# Minibinder mutations against an IPExxxVDY family protein

The target was an IPExxxVDY family protein from a Flavobacteriales bacterium.

Target sequence: MKKKYKIEIDEPIDFEIFGLCSHTKLYKLCWEINKELKTNFKKTKNHTTKTNSFLGFERYNHSSEDSSTSLNIISNMSKNGYLEPNNKKVNYFFLIQGGVYDKKEIMESLSKIEEVLLVFEVNLSKIKSITPFIIYD

Starting binder: SPKNYSEAGLEILPNGIEIYERLRKEGKPPQPEDFWKDAKEEPSPEVKAAILEVHRKMERLNQ

Modelled complex:
């Protein structure tokens, strides 16, 4: 009789958004994040929204073969506007989509980076819509 | 569970970074209290601790 073993893991983080305040260009910020979090963020195609595909936001992605979880960092600012205009002072969003992550550990690690002035969790119940943040890769 | 700031802290801290930068451009030495000088309420001790850390980081980055 074959028994399926349950691996104890944190409940999935279905969709989490952290706000980052940093004056550092995204390529340098991601280099620091890769060092601190042991990730492999790489530049990829800009993020666009379904409602305004003219606004392209710089994006870096980290993914892992053994997980349905996707990590993305996107700029809040583009040439032509903001992804989230109600939070213009936030420079970048750190996005966790699907999978299982320890968000407390991630926030603690991000806060250790000198160029990260502030990291905070975006309260999803307080925003109008998460749709602008969804990555459709 | 991850720690979160109060909603007042979430407004104060990003705005305070902007105030810091403005004061620096004006040649005025920014102080931690400048982060909440326009706030409706005095920040909690947790938010004040975060302000001190942000101020310290910005001072180091501007040296």
């Amino acid at each position: 009789m074959k028994k399926k073993y349950k691996i104890e893991i944190d409940e999935p983080i279905d969709f989490e958004i952290f706000g980052l305040c940093s004056h550092t260009k995204l390529y340098k910020l991601c280099w620091e994040i890769n060092k601190e979090l042991k990730t492999n963020f790489k530049k990829t195609k800009n993020h666009t929204t379904k409602t305004n595909s003219f606004l392209g936001f710089e994006r870096y992605n980290h993914s892992s073969e053994d997980s349905s979880t996707s990590l993305n960092i996107i700029s809040n600012m583009s040439k032509n506007g903001y992804l989230e205009p109600n939070n213009k002072k936030v420079n970048y969003f750190f996005l966790i989509q699907g999978g299982v992550y320890d968000k407390k550990e991630i926030m603690e690690s991000l806060s250790k980076i000198e160029e990260v002035l502030l990291v905070f969790e975006v309260n999803l119940s307080k925003i109008k819509s998460i749709t602008p943040f969804i990555i459709y890769d | 569970s991850p720690k979160n700031y109060s909603e007042a802290g979430l407004e104060i801290l990003p705005n305070g970074i902007e105030i810091y930068e403005r004061l620096r451009k004006e040649g005025k030495p920014p102080q931690p209290e400048d982060f909440w000088k326009d706030a409706k309420e005095e920040p909690s001790p947790e938010v004040k601790a975060a302000i001190l850390e942000v101020h310290r980081k910005m001072e180091r980055l501007n040296q």

All structures and binding effects here were predicted by computation, and none was measured experimentally.

## Step 1: E7→W + L13→F

E7→W + L13→F was predicted to impair binding severely, so the starting design remained the parent. On the binder's first helix, E7 had formed a salt bridge with target K126, and L13 had rested against target L118. The variant could not be placed reliably on the target. Losing the charge pair or crowding L118 could each have been responsible.

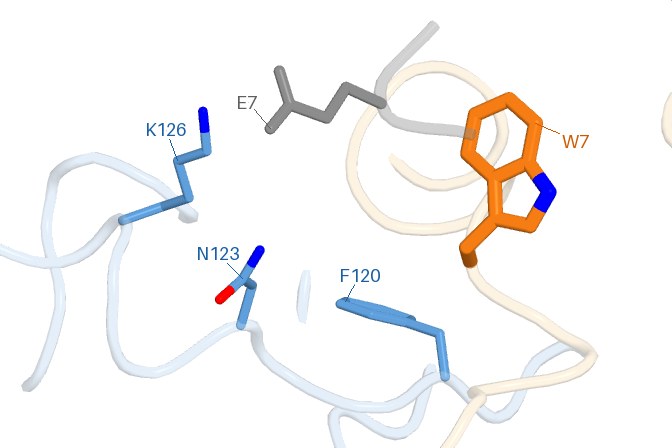
E7→W overlaid on the parent's pose near target F120, N123 and K126, with the old side chain gray, the new one orange and target residues blue. The close-ups each come from a single predicted structure, whose polar contacts are dashed; the text follows the consensus of the predictions, so the two can differ.

## Step 2: P2→W + E7→Y

The pair P2→W + E7→Y was expected to hurt binding and was dropped. P2, in the binder's N-terminal loop, had touched target K104 and M107. No dependable complex emerged to show where the new rings went. Tyrosine could not replace E7's salt bridge to target K126, although swapping a compact proline for tryptophan may also have contributed.

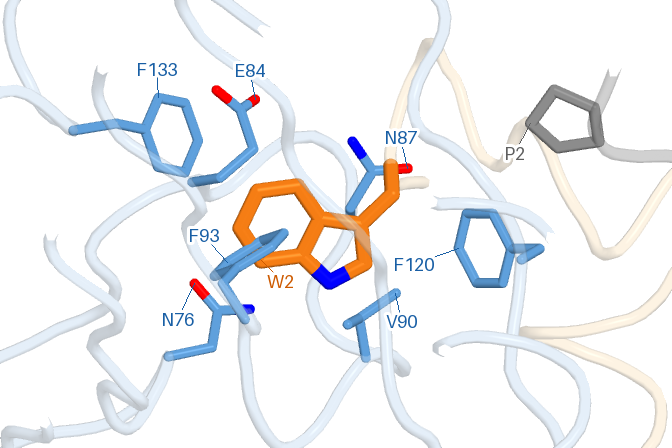
P2→W overlaid on the parent's pose, with target residues including N87, V90, F93 and F120.

## Step 3: L10→F + R60→M

With L10→F + R60→M, predicted binding was badly impaired, and the parent stayed. Binder L10 on helix 1 had leaned on target F120, while R60 on helix 3 had paired with target E114. The variant's binding mode was uncertain. Phenylalanine may have been too bulky beside F120, and methionine lacked arginine's charge, but the two effects could not be separated.

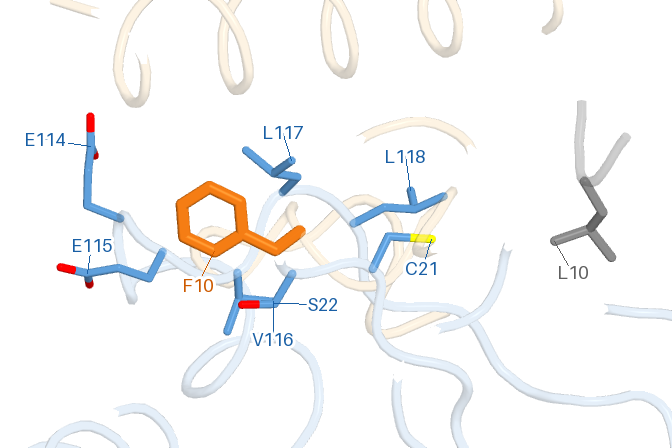
L10→F overlaid on the parent's pose, with target C21, S22 and E114 through L118.

## Step 4: K3→D

K3→D left predicted binding essentially unchanged and was not kept. The binder's loop lysine had only grazed target M107, and aspartate found no stable partner. Elsewhere, binder Y5 gained contact with target V119 and F120, and binder R56 paired with target E114, while helix 1 lost some packing against target C21 and K89. Those shifts may have cancelled out, and charge at position 3 seemed to matter little.

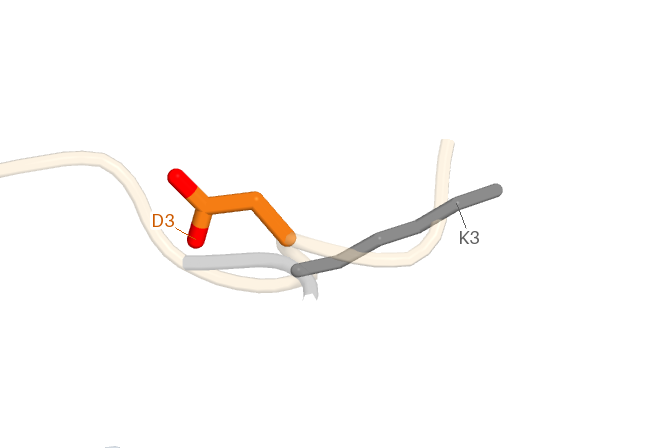
K3→D, with no target residue close enough to be drawn.

## Step 5: M58→V

On its own, M58→V was expected to hurt binding greatly, and it was discarded. The methionine on binder helix 3 had lain against L117 on a target strand. The valine variant had no trustworthy placement. A short, β-branched side chain probably could not reach as far, and valine also tends to suit helices less well.

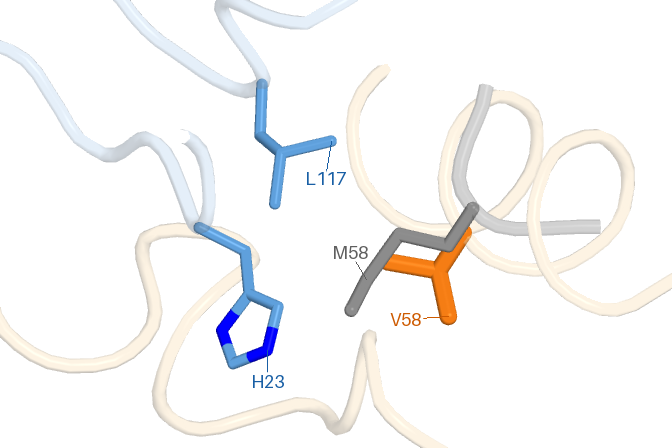
M58→V with target H23 and L117.

## Step 6: K3→F + E7→D

K3→F + E7→D was predicted to improve binding greatly and became the parent. Where lysine had hardly reached the target, binder F3 nestled against target M107, E108, S111 and V119, and its backbone hydrogen-bonded to that of target E121. Binder D7 preserved the salt bridge to target K126. In addition, binder Y5 met target F120, and target E114 traded its salt bridge with binder R60 for one with R56 while gaining contact with K57.

The ring plausibly anchored the loop between a target helix and strand. The shorter acid at position 7 may have helped too, since neither mutation was tested alone.

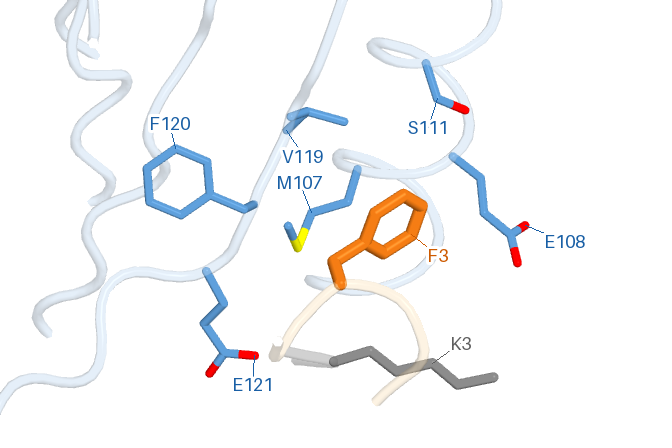
K3→F with the old binder overlaid on the new pose, showing target M107, E108, S111 and V119 through E121.

## Step 7: L13→K

L13→K was expected to hurt binding badly, so leucine stayed. Binder L13 had made a hydrophobic contact with target L118, and the lysine variant gave no convincing complex. A likely reason was the cost of pulling a charged group out of water and setting it against a nonpolar side chain.

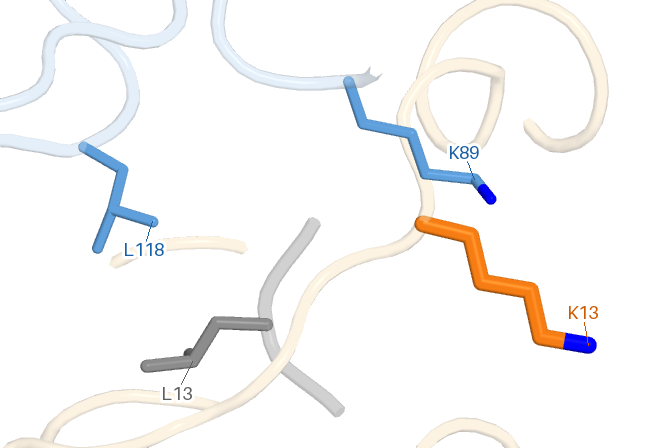
L13→K overlaid on the parent's pose near target K89 and L118.

## Step 8: E21→G + L61→Q

Together, E21→G + L61→Q were predicted to impair binding sharply, and neither was retained. Binder E21 had both touched and hydrogen-bonded to target H23, and binder L61 had sat against target E114. The new contacts could not be established. Glycine removed the side chain facing H23 and may have loosened helix 1, while glutamine made position 61 more polar.

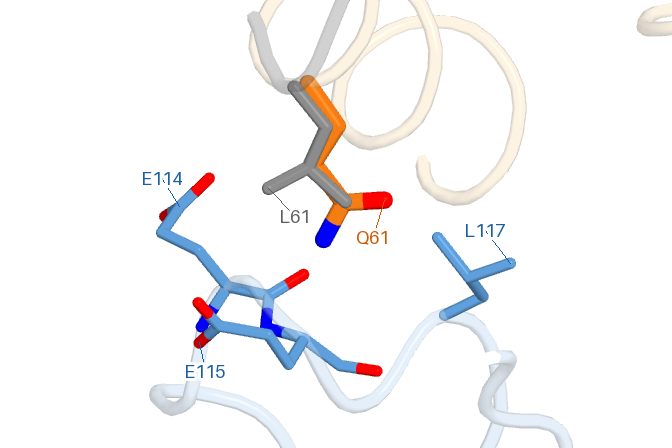
L61→Q overlaid on the parent's pose near target E114, E115 and L117.

## Step 9: V54→N

A large loss of predicted binding followed V54→N, which was set aside. Binder V54 had only brushed target L117 and L118, so its direct contacts hardly explained the size of the effect. With no reliable pose to inspect, one possibility was that a polar amide fitted poorly beside those leucines or disturbed the binder's own packing.

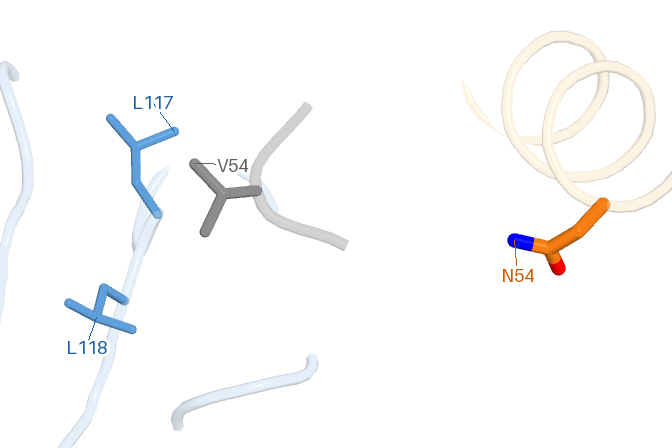
V54→N overlaid on the parent's pose near target L117 and L118.

## Step 10: D7→E + E21→V

D7→E + E21→V was expected to hurt binding severely, leaving the parent unchanged. Binder D7 had paired with target K126 and binder E21 with target H23, but the variant's position was unresolved. Valine's side chain could not hydrogen-bond to histidine. Glutamate at position 7 had reached K126 in the starting design, though its extra length may have fitted this parent less well.

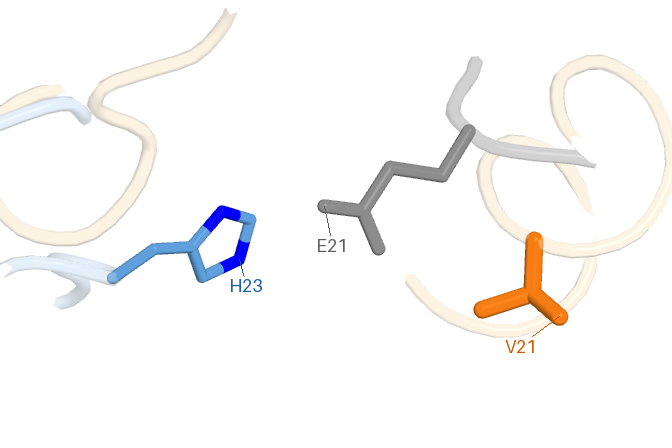
E21→V overlaid on the parent's pose beside target H23.

## Step 11: E21→D

The mutation E21→D was predicted to improve binding and was carried forward. Like the glutamate before it, binder D21 lay against target H23 and hydrogen-bonded to it, so the contacts did not explain the gain. Perhaps the shorter side chain gave up less freedom of motion to make the same interaction.

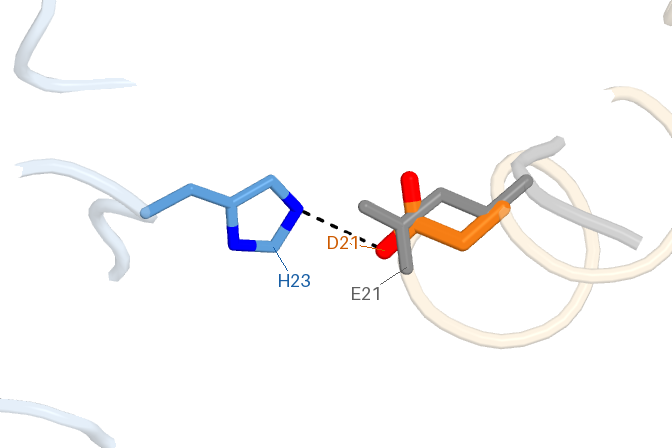
E21→D beside target H23.

## Step 12: D7→L + D21→L

Predicted binding was heavily impaired by D7→L + D21→L, and both aspartates stayed. Leucine could supply neither the salt bridge from binder position 7 to target K126 nor the hydrogen bond from position 21 to target H23. No clear bound arrangement was found, and either missing polar interaction might have accounted for that.

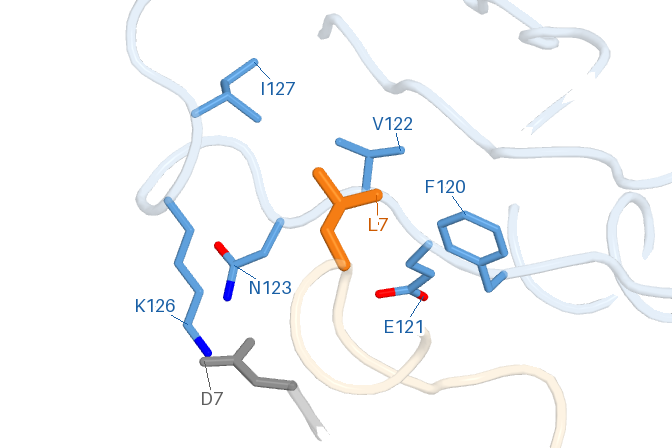
D7→L overlaid on the parent's pose, with target F120 through N123, K126 and I127.

## Step 13: R24→Y

R24→Y was expected to hurt binding greatly and was not adopted. Binder R24, on helix 1, had made no lasting contact with the target, and the tyrosine variant could not be positioned with confidence. The interface offered no explanation, although the arginine may have supported the binder's own fold.

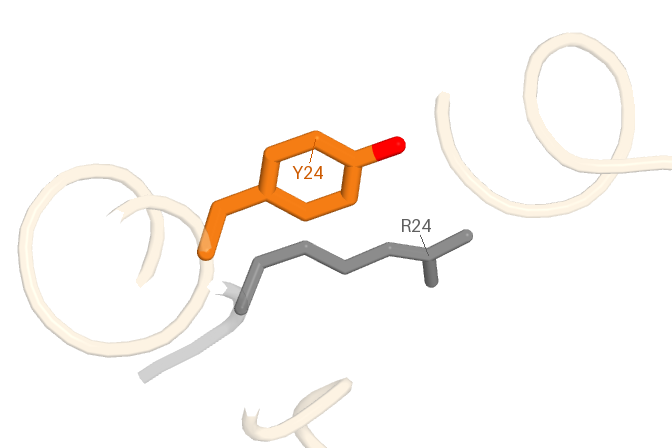
R24→Y overlaid on the parent's pose, with no target residue close enough to be drawn.

## Step 14: L10→Y + D21→E

The combination L10→Y + D21→E was predicted to impair binding strongly and was rejected. Binder Y10 touched target N87 instead of F120, and binder F3 lost its backbone hydrogen bond to target E121. Binder E21 still engaged target H23, but it reversed the favorable change of step 11. The larger ring at position 10 may have added to that cost by shifting the nearby loop.

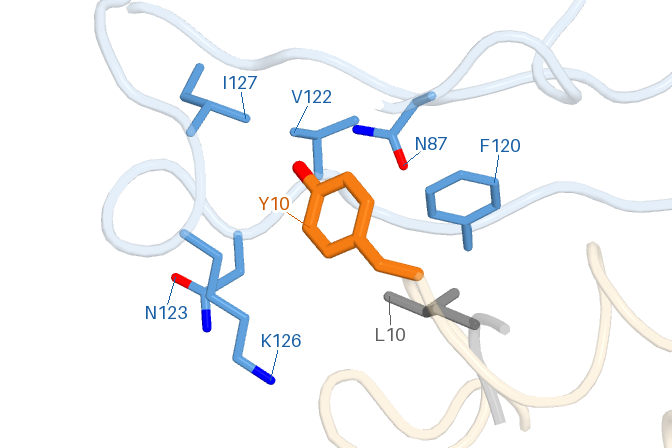
L10→Y with target residues including N87, F120, V122 and K126.

## Step 15: D7→N

D7→N alone was expected to hurt binding severely, so the parent kept D7. Asparagine made only glancing contact with target K126 where aspartate had formed a salt bridge, and binder D21 also lost its packing against target H23. Because asparagine and aspartate are nearly the same size, the result pointed to the negative charge as the important feature.

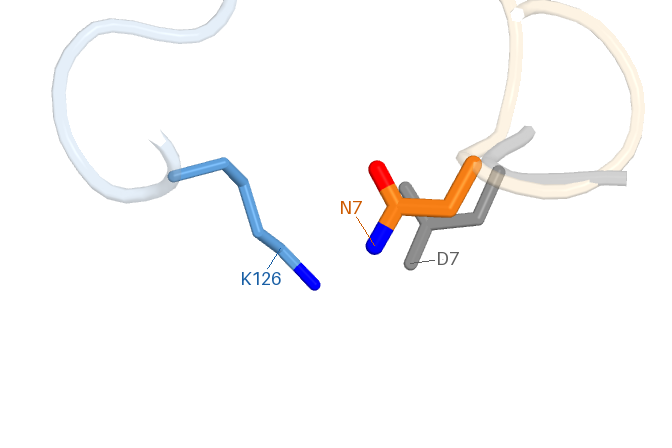
D7→N beside target K126.

## Step 16: P14→L + D21→K

P14→L + D21→K was expected to help binding, and both mutations were kept. Binder P14 had contacted target C21, K89 and L118, whereas L14 settled against K89 and V90 in a target loop. Binder K21 still lay along target H23 but without the hydrogen bond, and binder N15 lost its packing against target K89.

Leucine may have fitted that loop better or made helix 1 more regular than proline did. Its share of the gain could not be separated from lysine's, but the hydrogen bond to H23 was evidently dispensable in this combination.

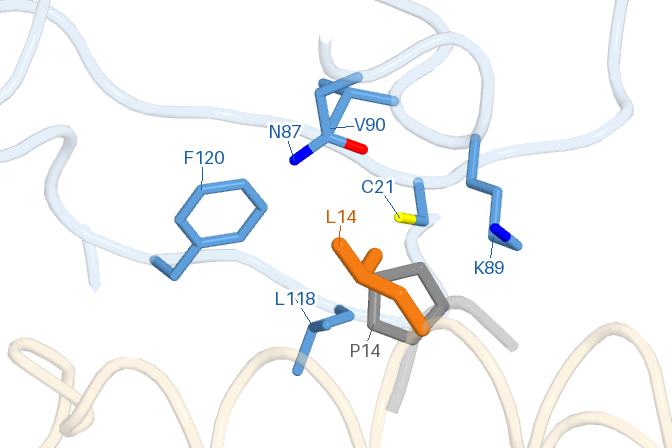
P14→L with target C21, N87, K89, V90, L118 and F120.

## The best design and what the target wanted

The best design carried K3→F + E7→D + P14→L + E21→K and was predicted to bind far better than the start, with a confidently modelled interface.

Final binder: SPFNYSDAGLEILLNGIEIYKRLRKEGKPPQPEDFWKDAKEEPSPEVKAAILEVHRKMERLNQ

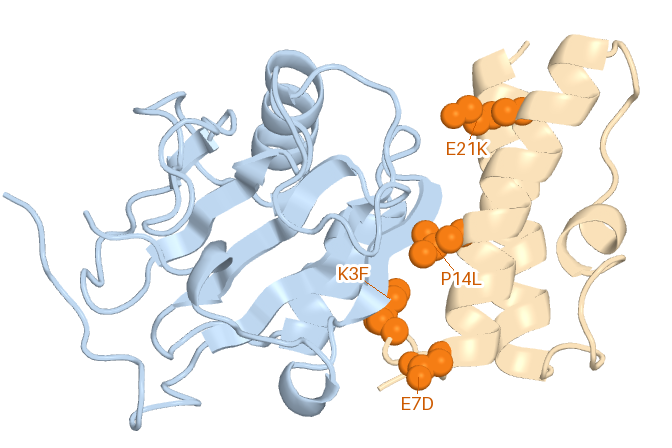
The whole final complex, with the target pale blue, the binder pale orange and the side chains that differ from the start as orange spheres.

The predictions favored hydrophobic cover for the target strand from L117 to F120. Binder I17 and M58 met L117, L13 and V54 met L118, and Y5 and L10 met F120. Next to this patch, they favored an aromatic F3 against target M107 and V119, together with a short acid at binder position 7 facing target K126.

Polar contacts lined the edges. Binder R56 and R60 formed salt bridges with target E114, binder N15 hydrogen-bonded to target K89, and binder K57 reached the backbone of target S111, I113 and V116, though none of these was tested alone. Opposite target H23, the predictions favored aspartate at binder position 21, or lysine when accompanied by L14.

The clearest binder changes to avoid were neutralizing D7, putting lysine at 13 or asparagine at 54, shortening M58 to valine, and replacing R24 with tyrosine despite its lack of steady target contact. Aromatic rings at 2, 7, 10 or 13 and glycine, valine or leucine at 21 also accompanied poorer predicted binding, but only ever alongside a second mutation.